The target is a DUF501 domain-containing protein from Gammaproteobacteria: MTTPLSADDLEIITRQLGRTPSGIRRIAHYSPHGIPQVLEMETWVFNQPFPTFYWLSSSAIDKALARIESQGVVKELEQRIKDDPELREAYHDSHRDYIARRWDAMTDEHKSIIEEKGFTTLFETLGIGGIKNWDQVRCLHMQYGHHLAGSNVIGKILDEEYGIREIADKEGK

The starting binder is a nanobody: QVQLVESGGALVQPGGSLRLSCAASGFISGARNARWYRQAPGKEREWVAGMVIRTGSTSYEDSVKGRFTISRDDARNTVYLQMNSLKPEDTAVYYCNVFLDDFYWGQGTQVTVSS

The predicted pose of the binder on its target:
């Protein structure tokens, strides 16, 4: 069930994004102090697929992840996925979770149109943030947004190894 | 605050071995990750090896896998990089990096592999 965004939430999100947001289905995650952190997005828009389902809106988390990315952590994580079969499978399960949540969020009308127009394969194969090659991490922001809303092993690593959950939990305090 | 000092860089012949040390002046028991990077002349700094401190899990860039080993000694508050079967392309300044509450970098130690 989708609840309309409150005026207060919309104002915060506008400041977070630096623009007027569109295509938001709901806020998928708030900090414990009421700050929106993950937006759940429409994925069938203007009769076209838009496979990006979660957007990280948090300024605090965004800043922390950008710093981690600047240190080369994405490439390090991709190497770990290549070398560790258990991690690789857990990461592929994260893509499957993302795909399932995205599909389950669609209306029956949209599902019918997607199937009729032949876009089902796209929604079954493009994973987190639209990633086609499931061994790529690409962007920590998309991983962490999914982690807060669903189940994502990269986000779990970011919490355990980089303390990102502490930053997420303190936002708005 | 943590300060990191690398040492052990030297000139060695191809096929030789070298052990780099990264000594920390503060507690690294709360550190979450330790890493080695290197930067060759005219190139971007690149990740070489990493260790998850809590679990001891290690990872390596493909070109050094099987030749380099990252390790630590908690009693000495030190992280090591054992480098075996050194090649001229391993020539670089090697940097230690740890994550505790933020990223901390050493100033680097020069490794030169040539005859």
């Amino acid at each position: 069930m989708t609840t309309p965004l409150s005026a207060d939430d919309l104002e915060i999100i506008t400041r977070q994004l630096g623009r007027t947001p569109s295509g938001i289905r709901r806020i998928a995650h708030y900090s414990p102090h009421g700050i929106p952190q993950v937006l759940e997005m429409e994925t069938w828009v203007f009769n076209q697929p838009f496979p990006t389902f979660y957007w990280l809106s948090s300024s605090a988390i965004d800043k922390a992840l950008a710093r981690i990315e600047s240190q080369g952590v994405v490439k390090e994580l991709e190497q770990r996925i290549k070398d560790d079969p258990e991690l690789r499978e857990a990461y592929h399960d994260s893509h499957r979770d993302y795909i399932a949540r995205r599909w389950d969020a669609m209306t029956d009308e949209h599902k019918s149109i997607i199937e009729e127009k032949g876009f089902t394969t796209l929604f079954e194969t493009l994973g987190i943030g639209g990633i086609k090659n499931w061994d790529q991490v690409r962007c920590l922001h998309m991983q962490y947004g999914h982690h807060l809303a669903g189940s994502n092993v990269i986000g779990k690593i970011l919490d355990e190894e980089y303390g990102i959950r502490e930053i997420a939990d303190k936002e708005g305090k | 605050q943590v300060q990191l000092v690398e040492s052990g860089g030297a000139l060695v012949q191809p096929g030789g071995s070298l052990r780099l040390s990264c000594a920390a002046s503060g507690f690294i028991s709360g550190a979450r990750n330790a890493r080695w990077y290197r930067q060759a002349p005219g190139k971007e700094r690149e990740w070489v090896a990493g260790m998850v401190i809590r679990t001891g899990s290690t990872s390596y860039e493909d070109s050094v896998k099987g030749r380099f080993t990252i390790s630590r000694d908690d009693a000495r508050n030190t992280v090591y990089l054992q480098m075996n079967s050194l090649k001229p392309e391993d020539t670089a300044v090697y940097y230690c990096n740890v994550f505790l509450d933020d990223f901390y970098w050493g100033q680097g130690t020069q490794v030169t592999v040539s005859s």

The site is mostly helical, comprising target residues R67, I68, Q71, G72, V73, E76, Q79, R80, K82 and D83, plus the largely acidic stretch D159 to G163 and nearby E166. Residues belong to the nanobody unless marked as the target's, and numbering runs sequentially along each chain rather than by an antibody scheme. All structures and binding effects here are computed, so experiments might tell a different story.

In CDR3, F103 rests against target R67, I68, Q71 and Y162. What does F103E do?

Predicted binding is greatly reduced from the starting design, and the mutant has no reliable pose. Glutamate could in principle pair with target R67, but this patch probably needs the broad nonpolar face of the ring.

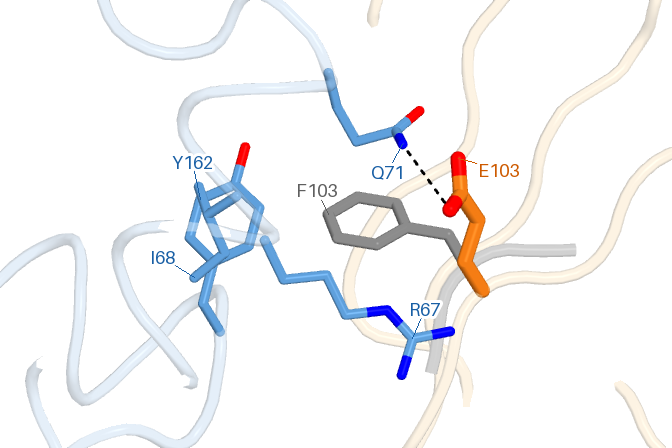
F103E is shown with the old side chain gray, the new one orange, and target R67, I68, Q71 and Y162 blue. In every panel, a dashed line is a polar contact in that particular model; only those that persist from model to model count as bonds in the text.

In CDR1, G30 and A31 make no lasting contact, while N33 only grazes target E161 and Y162. How does G30S/A31F/N33R fare?

It comes out ahead in the prediction and becomes the parent, the design that receives further mutations. R33 forms salt bridges with target E76 and E161, lies against target E161 and Y162, and hydrogen-bonds to that tyrosine, despite the like charge of target R80 nearby. R35 trades target Y162 for Q71. S30 and F31 make no lasting contact, so R33 is the likeliest contributor, though this mutant cannot separate the three.

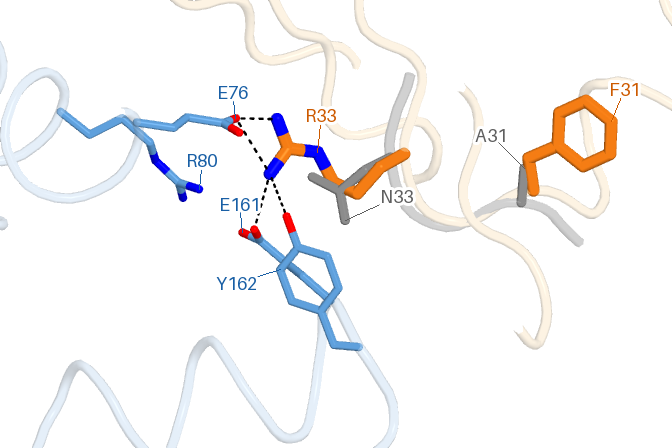
N33R and A31F appear with target E76, R80, E161 and Y162.

S59 in CDR2 leans on target R80. What follows from S59T?

Predicted binding is improved, and the mutation joins the parent. T59 touches both Q79 and R80 of the target, suggesting that its extra methyl group extends the packing along this helix.

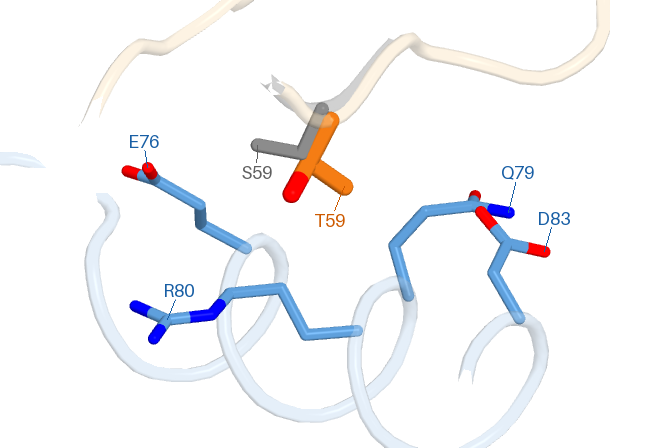
S59T is drawn with target E76, Q79, R80 and D83.

In this parent, F103 contacts target I68, Q71 and Y162. What happens with F103S?

The mutant falls far behind in the prediction. Serine hydrogen-bonds to target Q71, but the pose shifts, and R35 and W105 lose their own hydrogen bonds to that residue. A small polar group apparently cannot replace the ring's packing.

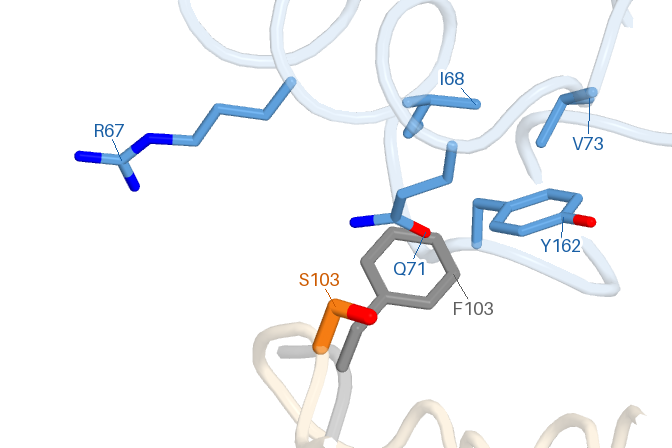
F103S appears with target R67, I68, Q71, V73 and Y162.

How does F103V do, placing a branched nonpolar side chain at the same patch?

Predicted binding is sharply reduced, with no dependable pose. Nonpolar character alone seems insufficient, perhaps because valine is too short to span the patch.

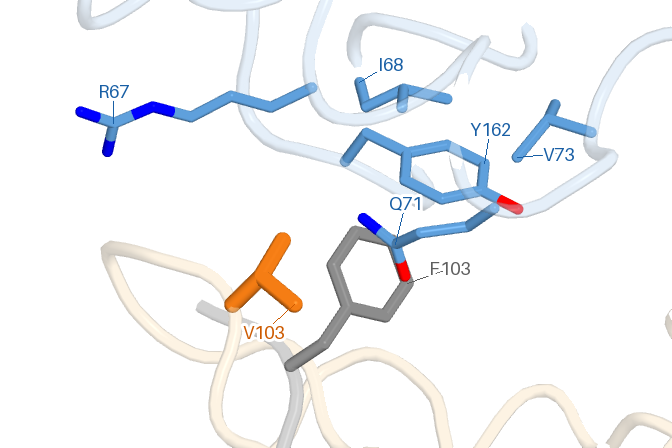
F103V is shown with target R67, I68, Q71, V73 and Y162.

G50 in CDR2 has no stable contact with the target. What is the effect of G50R?

It comes out far behind in the prediction, and the nanobody cannot be placed with confidence. Although target E76 offers an opposite charge nearby, there may be no room for arginine.

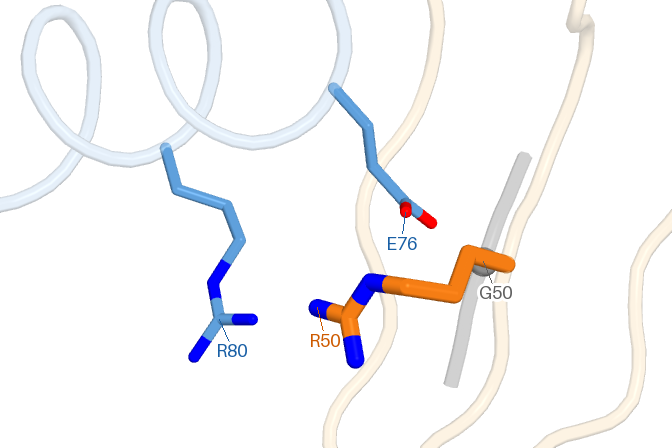
G50R is drawn with target E76 and R80.

D102 in CDR3 forms a salt bridge with target R67. Where does D102Y stand against the parent?

Predicted binding is reduced. Tyrosine finds no lasting partner, and R32 loses a hydrogen bond to the backbone of target E160. The missing charge pair is the simplest explanation.

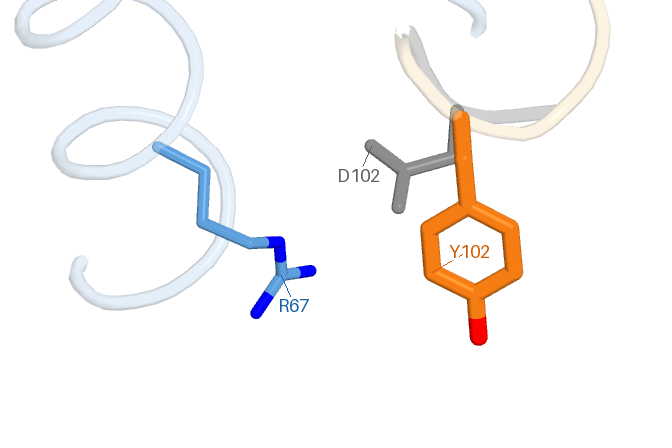
D102Y appears with target R67.

R33 bridges target E76 and E161 and contacts target Y162, while S30 and the CDR2 residue S57 have no steady partners. What does S30G/R33T/S57R bring?

This mutant comes out behind in the prediction. T33 only brushes target E161 and Y162, G30 makes no lasting contact, and R35 returns to target Y162. R57 gains a salt bridge with target D84 but sits near the positive target R80. That gain probably fails to offset the lost R33 bridges, though the effects are not separated.

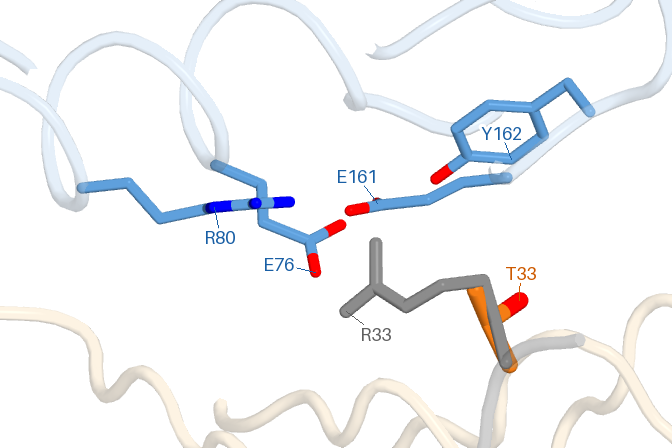
R33T is shown with target E76, R80, E161 and Y162.

R32 in CDR1 hydrogen-bonds to the backbone of target D159 and E160, rests on target E161 and pairs with target E166. How does R32L compare?

Predicted binding is greatly reduced, and no convincing pose emerges. Leucine has neither the charge nor the hydrogen-bond donors that seem to suit this acidic stretch.

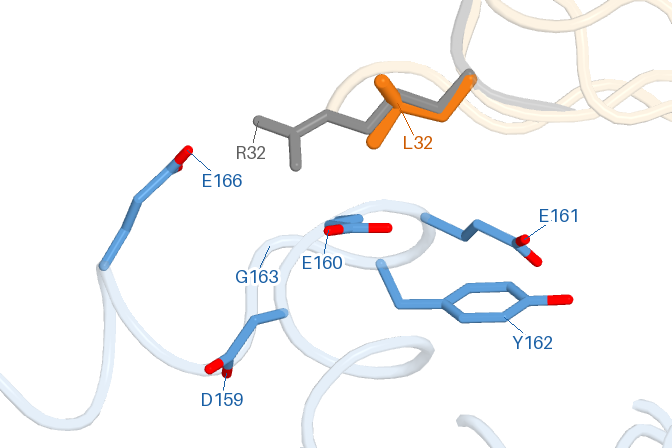
R32L is overlaid on the parent's pose, with target D159 to G163 and E166.

What about G50A, which adds just a methyl group where glycine has no stable contact?

The mutant lands far behind in the prediction. A50 grazes target E76, while R35 gains packing with target Q71 and F103 with target R67. These contacts do not explain the loss. Taken with G50R, it suggests a need for glycine's small size or backbone freedom.

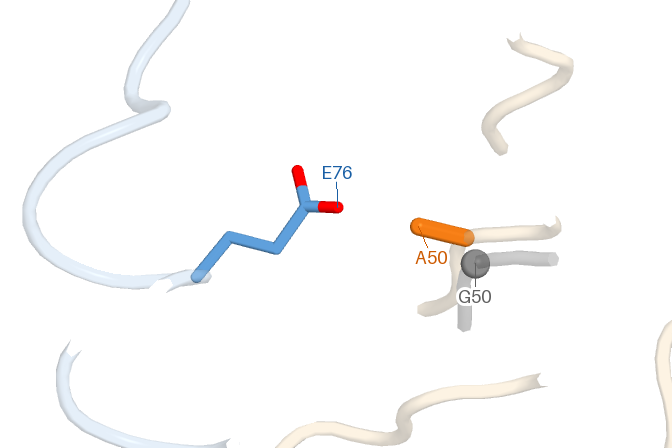
G50A is drawn with target E76.

F103M swaps the ring lying on target I68, Q71 and Y162 for a flexible nonpolar chain. What results?

Predicted binding is strongly reduced, leaving the pose uncertain. Methionine approaches phenylalanine in size, so a flat, rigid shape may matter as well as bulk.

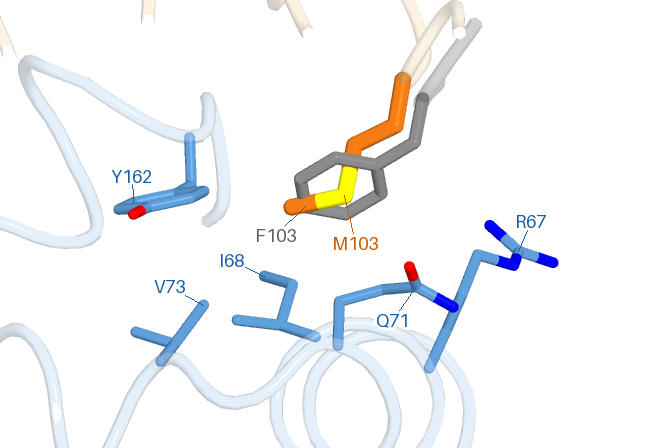
F103M appears with target R67, I68, Q71, V73 and Y162.

And F103K, which gives that position a long chain with a positive tip?

It trails the parent by a wide margin in the prediction and has no reliable pose. Besides lacking the ring, lysine may be repelled by target R67.

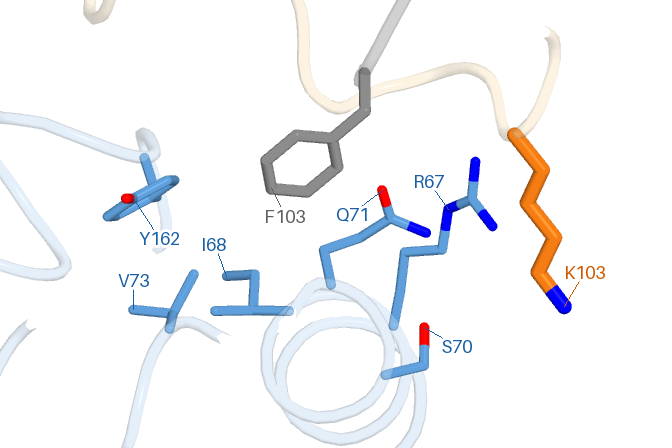
F103K is overlaid on the parent's pose, with target R67, I68, S70, Q71, V73 and Y162.

R33 combines salt bridges to target E76 and E161 with packing and a hydrogen bond at target Y162. What does R33I alone do?

Predicted binding is greatly reduced. Isoleucine still lies against target E161 and Y162, and R35 picks up a hydrogen bond to the tyrosine, but the salt bridges from position 33 are gone. This single mutation suggests that arginine's charged tip supplies something packing cannot.

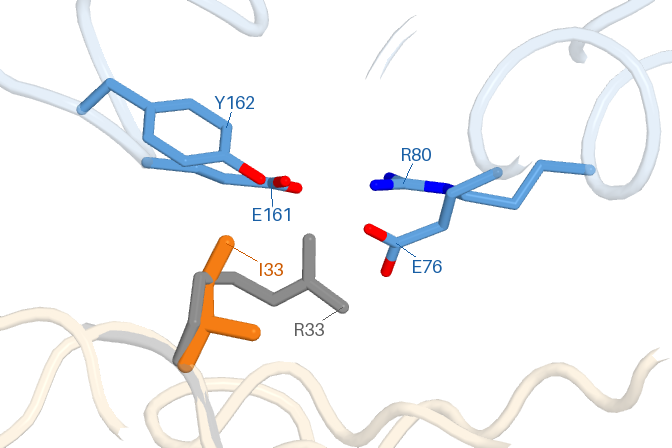
R33I is shown with target E76, R80, E161 and Y162.

How does F103P fare, with proline replacing the ring that meets target I68, Q71 and Y162?

The prediction puts it far behind, without a trustworthy pose. Proline removes the aromatic surface and may also distort the CDR3 backbone.

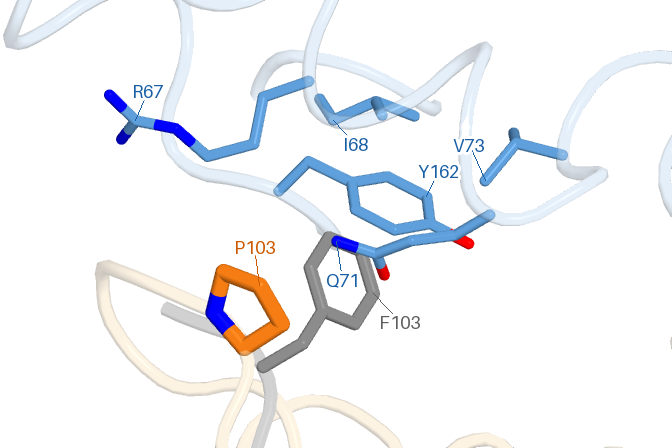
F103P is drawn with target R67, I68, Q71, V73 and Y162.

What if the same residue becomes glycine, in F103G?

Predicted binding is again sharply reduced, and the pose is unresolved. With no side chain, the position presumably leaves the patch uncovered.

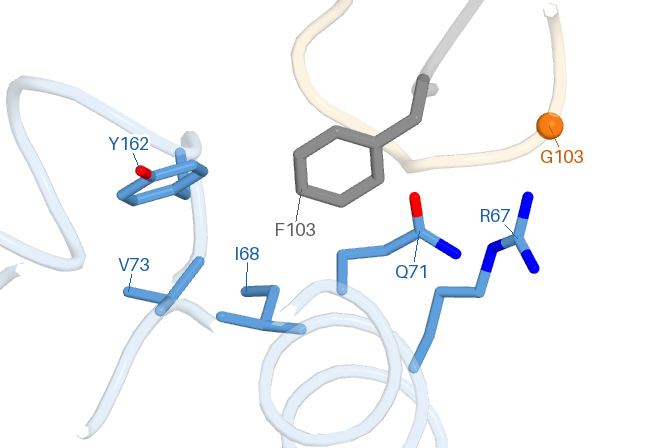
F103G is overlaid on the parent's pose, with target R67, I68, Q71, V73 and Y162.

R54 in CDR2 pairs with target E160 in the starting design but only skims it in the parent. What comes of R54K?

Predicted binding is improved, and this mutant becomes the parent. K54 keeps the positive charge but has no lasting target partner, so the contacts leave the gain unexplained.

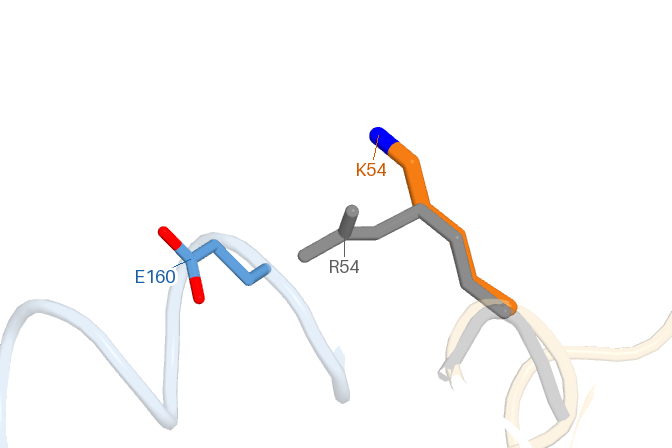
R54K appears with target E160.

In CDR1, S29 and F31 have no steady contacts, while R33 engages target E76, E161 and Y162. How does S29D/F31A/R33I turn out?

It finishes far behind in the prediction. D29 and A31 find no stable partners, I33 offers only packing, and R32 and R35 lose hydrogen bonds to the target backbone at D159 and Q71, respectively. R33I causes a large drop by itself and could account for this one, leaving the other mutations' roles unclear.

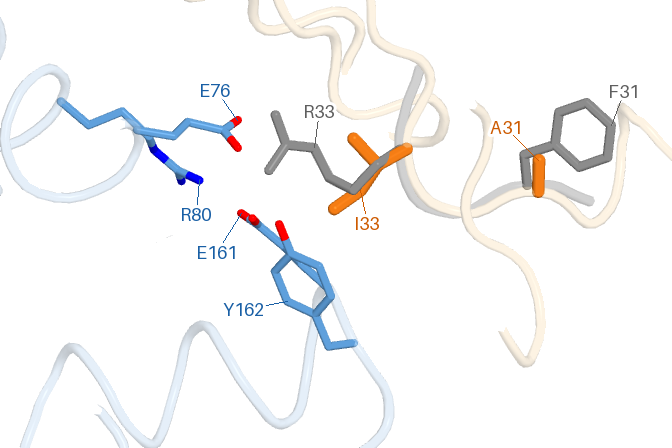
R33I and F31A are shown with target E76, R80, E161 and Y162.

R33Y puts an aromatic ring where arginine meets target E76, E161 and Y162. What is the effect?

Predicted binding is greatly reduced, with no dependable pose. Tyrosine can pack and hydrogen-bond, but like threonine and isoleucine it lacks the positive charge that these target glutamates appear to favor.

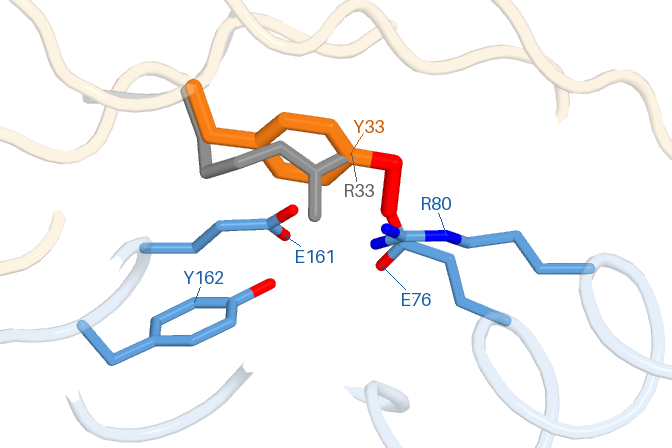
R33Y is drawn with target E76, R80, E161 and Y162.

The best design overall carries G30S/A31F/N33R/R54K/S59T. It comes out far ahead of the start in the prediction, with an interface modelled at moderate confidence.

Its sequence is: QVQLVESGGALVQPGGSLRLSCAASGFISSFRRARWYRQAPGKEREWVAGMVIKTGSTTYEDSVKGRFTISRDDARNTVYLQMNSLKPEDTAVYYCNVFLDDFYWGQGTQVTVSS

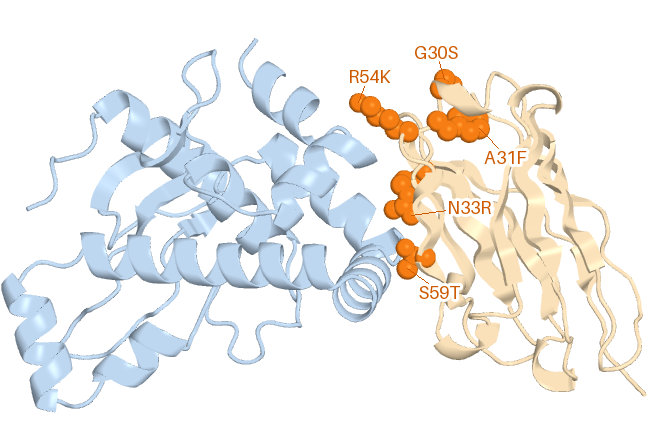
The final complex shows the target in pale blue, the nanobody in pale orange and the mutated side chains as orange spheres.

Against this target, the predictions favor arginines in CDR1 facing the acidic surface: R32 for target E166 and the nearby backbone, and R33 for target E76 and E161. In CDR3, they favor phenylalanine at 103 against target I68, Q71 and Y162, and a negative charge at 102 opposite target R67. In CDR2, they prefer glycine at 50, threonine at 59 against target Q79 and R80, and, for unclear reasons, lysine at 54. R35, Y37, W47, V52, D62, K65, F99 and W105 complete the modelled interface, though no mutant tests them. The changes to avoid, by these predictions, are neutral replacements at 32, 33 or 102, an added side chain at 50, and a nonaromatic residue at 103.